User: The target is a DUF1798 family protein from Bacillales: MSEEILYLTEKLLEYNRLFLKYYQEGREKGITHDFEDVIKPFANEVSVINDQWKKVMNEWLSRSNHKYLHLKQIDTTSEHIEQLSIQAFFSKTSKSRFLNSQRTVEYFLLEVVKEIKQ
The starting nanobody is: DVQLVESGGGLVQPGGSLRLSCAASGRIFRFFPLGWFRQAPGKEREFIGAIGPLGGSTYYALSEKGRFTISRDNSKNTLYLQMNSLRPEDTAVYYCAAARLGPVIPSNVDYWGQGTLVTVSS

Structure prediction before any mutation:
């Protein structure tokens, strides 16, 4: 349980940092990607991991008393991740909106890692 | 560490079928995107298709038109390639590949198998 949660949370952290990389590449260097060959497979990959993470997090919180982690935060973070996995490839997405969402995800996932390691 | 071992290659007649297996070590294999490549003599390694983590979607090269099917059995840590209606031009060494995350392209693959030879000949 906690080993799987830690792995998935750290994997989503890696994805979140990759979202930022893709966004910056598109905005700064004009790099684009094919939708069917790159964007869609990547978004689907993230979605599957994100759904599993949400499932194991809900189960973990139902078994444990965690004063700083709530189900609504998991749902909200999961929604941000799904949106970011697409938005990362569209440099016309508002920079402030993208960065705020990406930082919100980063902060929460780091808090989850901290709670797992207590 | 992940180790990948292909099996199931061999000699098959044109029109035949063959199923390749790729056995993997490690409990976290089910979370890796996986794929199949092949390399014919004198040619570059060619992407066949990929499958996402867990029960994720499959994606095939545009040149592959329904003759090949990729699947995975996460309980056995095994990736499969079912090849039907085989032709002499399918003769190649077939490789399984795993990426920790992101696209299954040669520059992003973290683990390669050693390959299994498929020969399609009369």
């Amino acid at each position: 349980m906690s080993e799987e949660i830690l792995y998935l949370t750290e994997k989503l952290l890696e994805y979140n940092r990759l979202f930022l990389k893709y966004y910056q590449e598109g905005r700064e260097k004009g790099i684009t990607h094919d939708f069917e060959d790159v964007i869609k497979p990547f978004a689907n990959e993230v979605s599957v991991i994100n759904d599993q993470w949400k499932k194991v997090m809900n189960e973990w919180l139902s078994r444990s008393n965690h004063k700083y982690l709530h189900l609504k935060q998991i749902d909200t973070t999961s929604e941000h991740i799904e949106q970011l996995s697409i938005q990362a490839f569209f440099s016309k997405t508002s920079k402030s909106r993208f960065l705020n969402s990406q930082r919100t995800v980063e902060y929460f996932l780091l808090e989850v890692v901290k709670e797992i390691k207590q | 560490d992940v180790q990948l071992v292909e099996s199931g290659g061999g000699l098959v007649q044109p029109g035949g079928s063959l199923r390749l297996s790729c056995a993997a070590s490690g409990r976290i294999f089910r979370f890796f995107p996986l794929g199949w490549f092949r390399q014919a003599p004198g040619k570059e390694r060619e992407f066949i298709g990929a499958i996402g983590p867990l029960g994720g979607s499959t994606y095939y090269a545009l040149s592959e038109k329904g003759r090949f099917t990729i699947s995975r059995d996460n309980s056995k840590n095994t990736l499969y390639l079912q090849m039907n209606s085989l032709r002499p031009e399918d003769t190649a060494v077939y490789y399984c590949a795993a990426a920790r995350l992101g696209p299954v392209i040669p520059s992003n693959v973290d683990y390669w198998g050693q390959g299994t030879l498929v020969t399609v000949s009369s």
Where do they meet?

Reply: On a helical target surface spanning roughly E3 to Y22 and P41 to Q52. All structures and binding outcomes here are computed, not measured. Numbering is sequential along each chain, without an antibody scheme.

User: Binder Y59 touches target P41 and hydrogen-bonds to N44. Binder R100 has a salt bridge to target E14 and a backbone hydrogen bond to K11. How does Y59I plus R100W look?

Reply: Poor: predicted binding deteriorates sharply. No reliable arrangement emerges, and neither swap can be blamed alone.

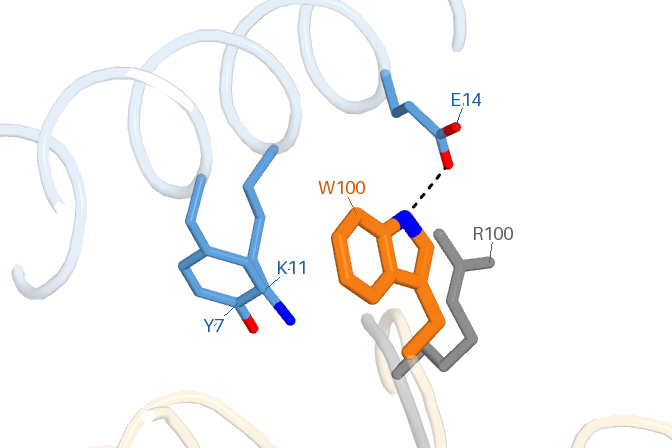
R100W, with the old side chain gray, the new one orange, and target Y7, K11 and E14 blue. The close-ups each come from a single predicted structure, whose polar contacts are dashed; a bond that most other predictions lack is treated as absent in the text.

User: In CDR1, F31 rests against target E4, Y7, L8 and I49, while F32 grazes Y7 and K11. Assume F31Y and F32L are introduced. Is binding predicted to drop?

Reply: No, it's predicted to rise, making this the parent sequence for further swaps. Y31 keeps the packing and adds hydrogen bonds to target E4 and, through backbone, K11. L32 stays peripheral, and binder R30 loses its E4 salt bridge. The new bonds may explain the gain, though neither swap is isolated.

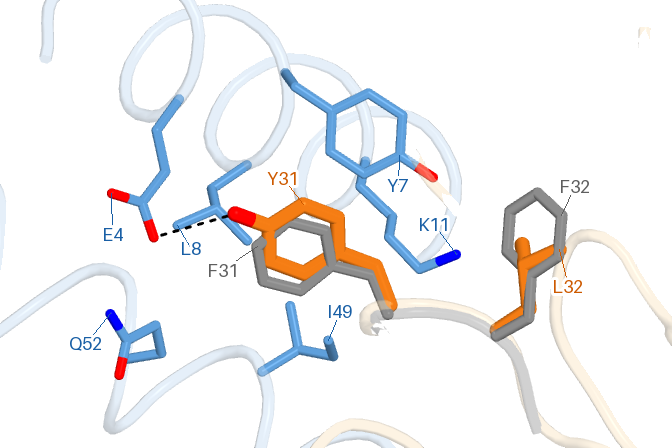
F31Y and F32L beside target E4, Y7, L8, K11 and I49.

User: Does R100N alone, replacing the bridge to target E14, improve affinity?

Reply: No, predicted affinity drops steeply, with no dependable placement. Short, neutral asparagine probably cannot replace that charge pair.

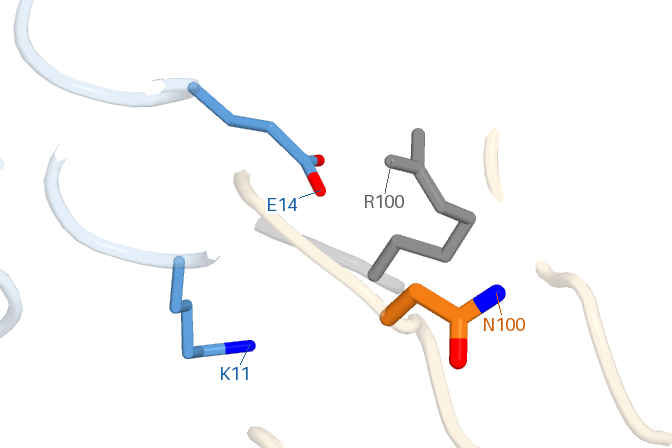
R100N beside target K11 and E14.

User: Binder R27 pairs with target E3, Y31 bonds to E4, and L101 touches E14, Y15 and L18. What do R27M, Y31W and L101N do?

Reply: They greatly weaken predicted binding. M27 has no lasting contact, W31 packs without tyrosine's hydrogen bonds, and N101 bonds to target K11 and E14 but leaves L18. Any of these losses could matter.

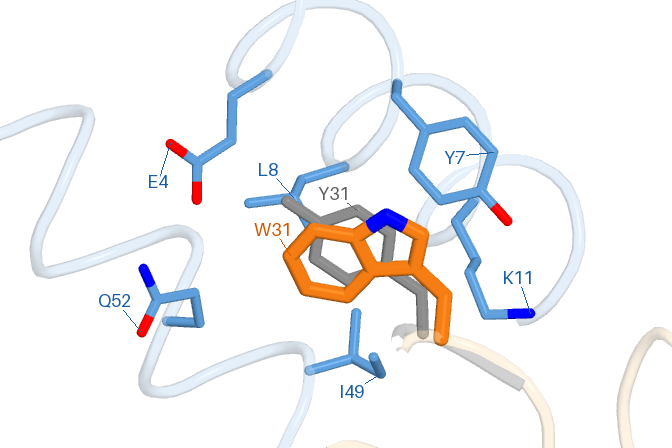
Y31W beside target E4, Y7, L8, K11 and Q52.

User: Binder I28 lies against target Y7. How does I28Y look?

Reply: Promising: predicted binding improves, and this becomes the parent sequence. Y28 still meets target Y7, binder R30 regains its E4 bridge, and Y31 reaches target Q52. Pairing aromatic rings may seat CDR1 better.

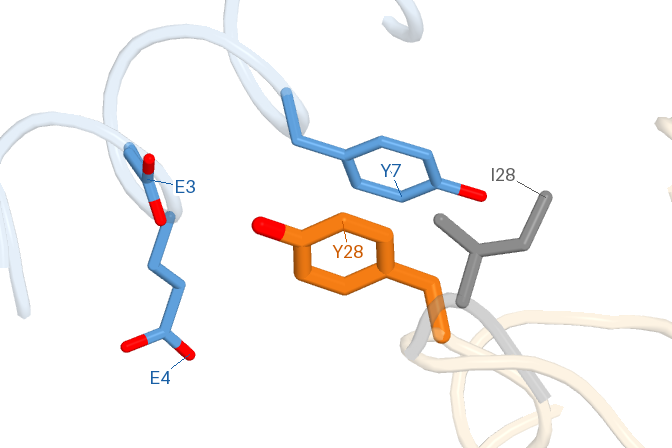
I28Y beside target E3, E4 and Y7.

User: Binder L54 touches target V48 and Q52, and L101 touches E14, Y15 and L18. With L54N and L101H, is binding predicted to drop?

Reply: Yes, it is. N54 leaves Q52, H101 leaves E14, and binder Y31 loses its backbone bond to K11. Polar replacements may cover these patches less well.

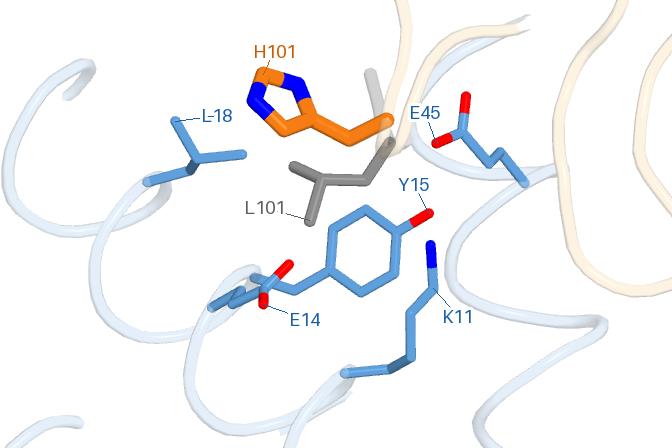
L101H beside target E14, Y15 and L18.

User: P53 in CDR2 sits against target E45 and I49. Does P53L improve affinity?

Reply: No, predicted affinity drops. L53 adds target V48 and CDR3 gains contacts, but binder Y31 loses its K11 bond. Rigid proline may hold the binder in a better position.

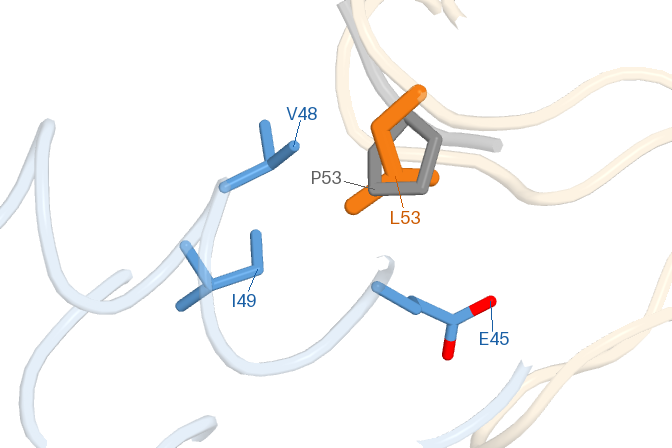
P53L beside target E45, V48 and I49.

User: Binder Y31 nestles among target E4, Y7, L8, I49 and Q52. What does Y31E do?

Reply: It greatly weakens predicted binding, leaving no credible complex. Removing the ring and putting negative charge near E4 are both plausible causes.

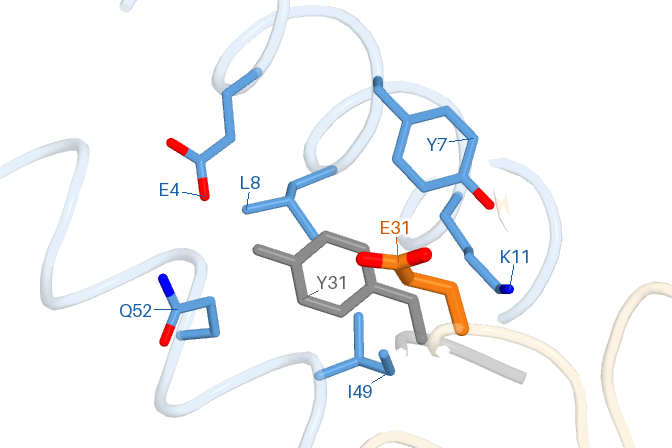
Y31E beside target E4, Y7, L8 and I49.

User: Binder Y28 meets target Y7, Y31 bonds to E4, and L101 covers E14, Y15 and L18. How do Y28I, Y31F and L101G look?

Reply: Poor: predicted binding deteriorates badly, and the placement is uncertain. This trial undoes both tyrosines and strips away a nonpolar side chain, so losses may accumulate.

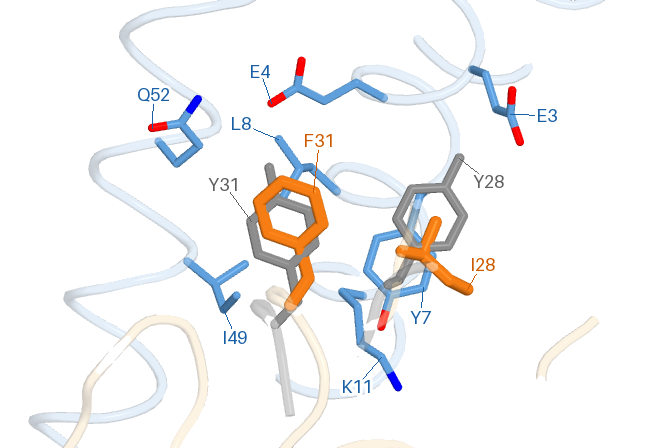
Y31F and Y28I beside target E4, Y7, L8 and I49.

User: Assume Y31I replaces the ring packed against target Y7, L8 and I49. Is binding predicted to drop?

Reply: Yes, steeply, and no trustworthy arrangement appears. Hydrophobicity alone seems insufficient, as isoleucine lacks tyrosine's flat face, reach and hydroxyl.

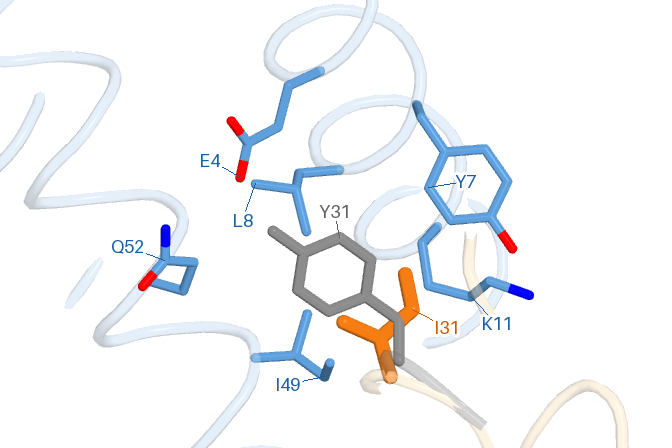
Y31I beside target E4, Y7, L8 and I49.

User: Binder R27 and R30 form salt bridges with target E3 and E4. Do R27W and R30S improve affinity?

Reply: No, predicted affinity drops. W27 lies across target E3, E4 and Y7, while S30 makes no lasting contact. This acidic patch apparently prefers positive partners to extra packing.

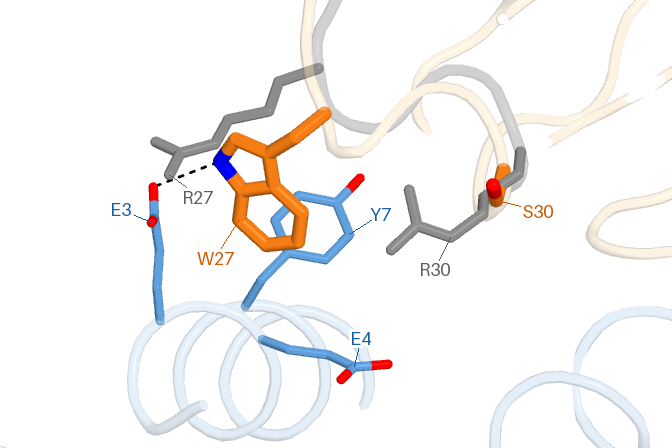
R27W and R30S beside target E3, E4 and Y7.

User: Binder L32 only brushes target Y7 and K11, and P103 skims Y22. What do L32A and P103L do?

Reply: Nothing notable: predicted binding holds about steady, and the parent sequence stays. L103 gains target V38, P41 and F42, while A32 sits clear. Binder Y31 loses its K11 bond and R100 nears that like charge, perhaps offsetting the added packing.

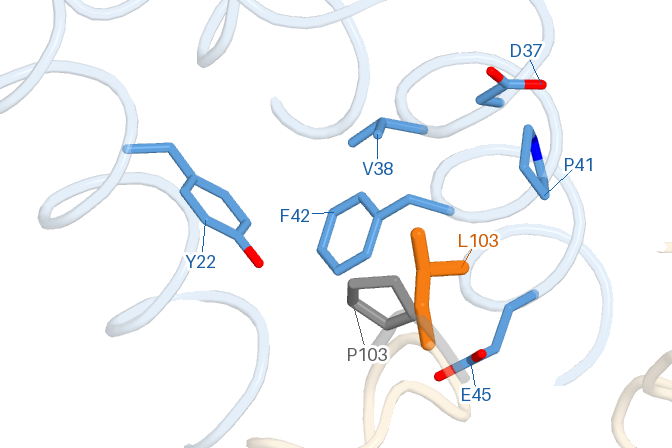
P103L beside target Y22, V38, P41 and F42.

User: Binder Y28 contacts target Y7, and S57 grazes N44. How does Y28I plus S57G look?

Reply: Poor: predicted binding deteriorates sharply. I28 still meets Y7, G57 has no stable contact, and binder Y31 loses target Q52. Undoing the helpful I28Y probably contributes, though the contacts hardly explain so large a fall.

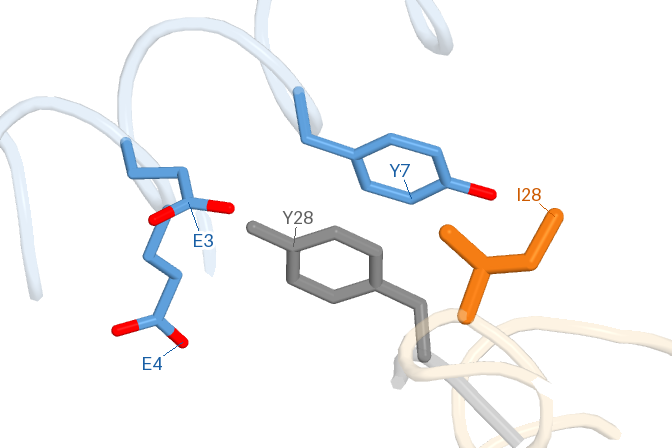
Y28I beside target E3, E4 and Y7.

User: Binder L54 covers target V48 and Q52, R100 bridges to E14, and L101 covers Y15 and L18. Given L54N, R100E and L101N, is binding predicted to drop?

Reply: Yes, by a lot. Both asparagines make only glancing contact, E100 lacks the bridge, and binder Y31 loses its K11 bond. Lost packing and reversed charge may both contribute.

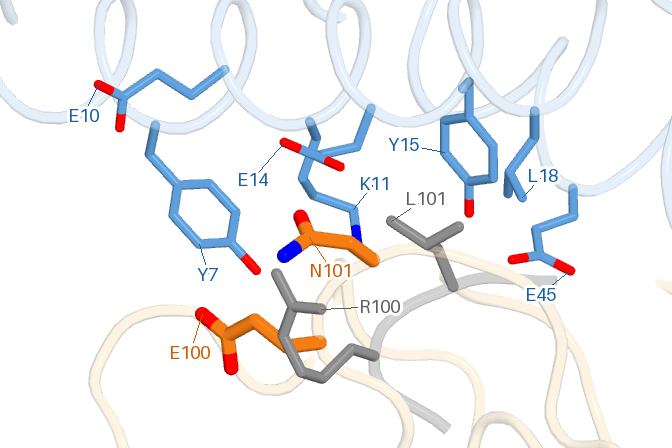
L101N and R100E beside target K11, E14, Y15 and L18.

User: At those same CDR3 positions, facing target E14, Y15 and L18, do R100W and L101M improve affinity?

Reply: No, predicted affinity falls greatly. M101 keeps leucine's partners, while W100 lies against target Y7, K11 and E14 and hydrogen-bonds to E14. That seems a poor substitute for the salt bridge, though methionine may share the blame.

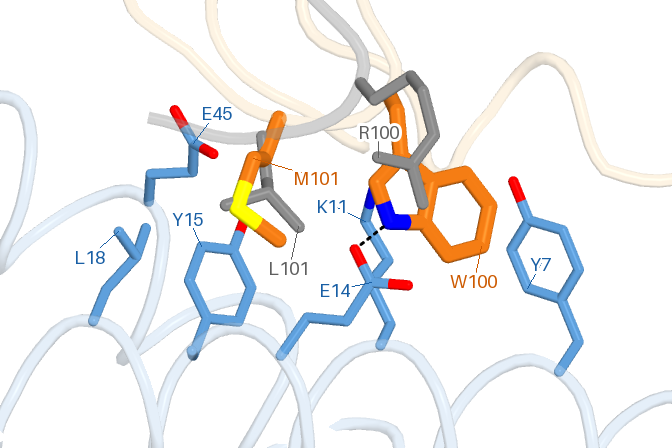
L101M and R100W beside target Y7, K11, E14 and Y15.

User: Binder Y28 meets target Y7, R100 pairs with E14, and L101 reaches L18. What do Y28D, R100E and L101V do?

Reply: They greatly weaken predicted binding. D28 scarcely reaches Y7, E100 bridges to target K11 instead of E14, and V101 misses L18. Binder R27 and R30 lose their bridges too. Added negative charge probably suits this acidic helix poorly.

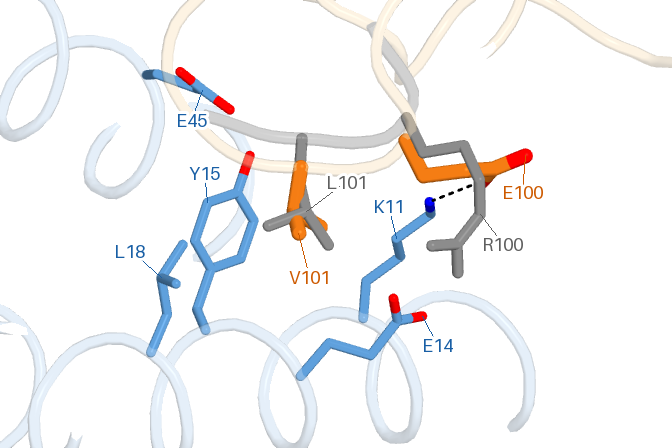
L101V and R100E beside target K11, E14, Y15 and L18.

User: How does L54S look, replacing the leucine against target V48 and Q52?

Reply: Poor: predicted binding deteriorates severely. S54 just brushes V48, and binder Y31 loses its E4 packing and K11 bond. Leucine's nonpolar bulk may brace the wider interface.

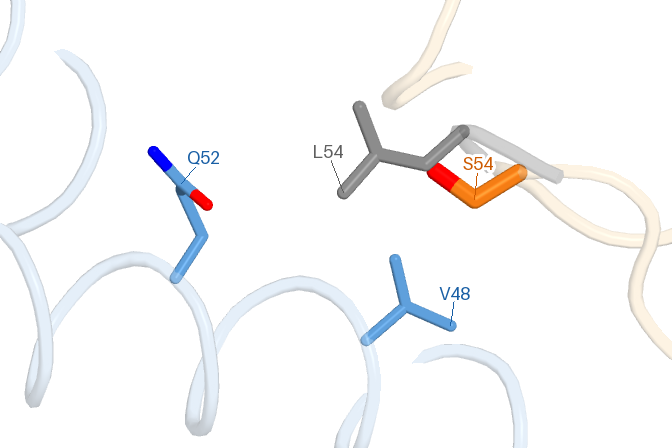
L54S beside target V48 and Q52.

User: Binder S57 grazes target N44, A99 has no stable contact, and L101 touches E14, Y15 and L18. Assume S57G, A99T and L101V are introduced. Is binding predicted to drop?

Reply: No, it's predicted to rise, and this becomes the parent sequence. V101 keeps those partners and, like binder Y31, now packs against target K11. G57 and T99 have no lasting contact. Compact valine may fit better here, but the other swaps could act through loop shape.

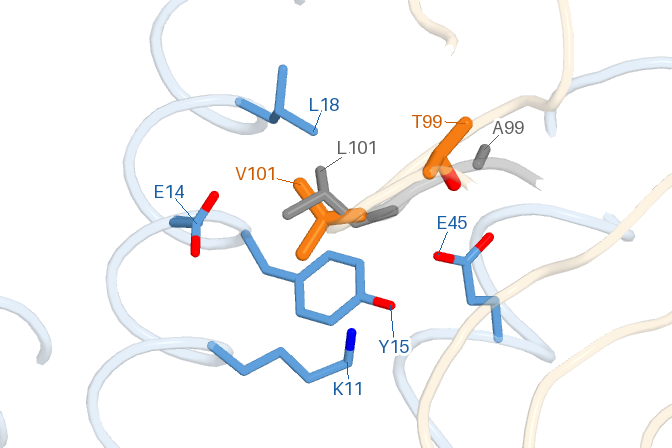
L101V and A99T beside target K11, E14, Y15 and L18.

User: Which design is best overall?

Reply: The one carrying I28Y, F31Y, F32L, S57G, A99T and L101V, with a confidently modelled interface and far better predicted binding than the start: DVQLVESGGGLVQPGGSLRLSCAASGRYFRYLPLGWFRQAPGKEREFIGAIGPLGGGTYYALSEKGRFTISRDNSKNTLYLQMNSLRPEDTAVYYCAATRVGPVIPSNVDYWGQGTLVTVSS

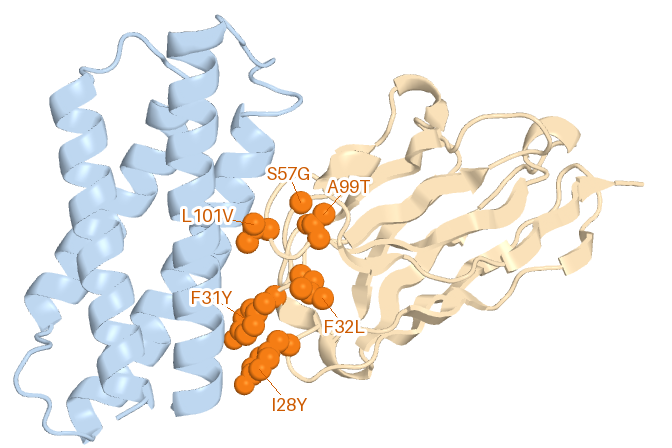
The final complex, target pale blue and binder pale orange, with side chains that differ from the start as orange spheres.

User: What does this target want from a binder?

Reply: The predictions favor tyrosines at binder positions 28 and 31, the first against target Y7, the second packed among Y7, L8 and I49 and hydrogen-bonded to E4. They favor arginines at 27, 30 and especially 100, opposite target E3, E4 and E14. Nonpolar contacts complete the interface: binder P53 on target E45 and I49, L54 on V48, and valine or leucine at 101 on Y15 and L18.

They disfavor losing the ring at 31, the positive charge at 100, the proline at 53 or the bulk at 54. Acidic residues at 28 or 100 and polar ones at 101 also look unfavorable, though these appear only in combined swaps. Extra contacts are no guarantee of better predicted binding when they disturb existing ones.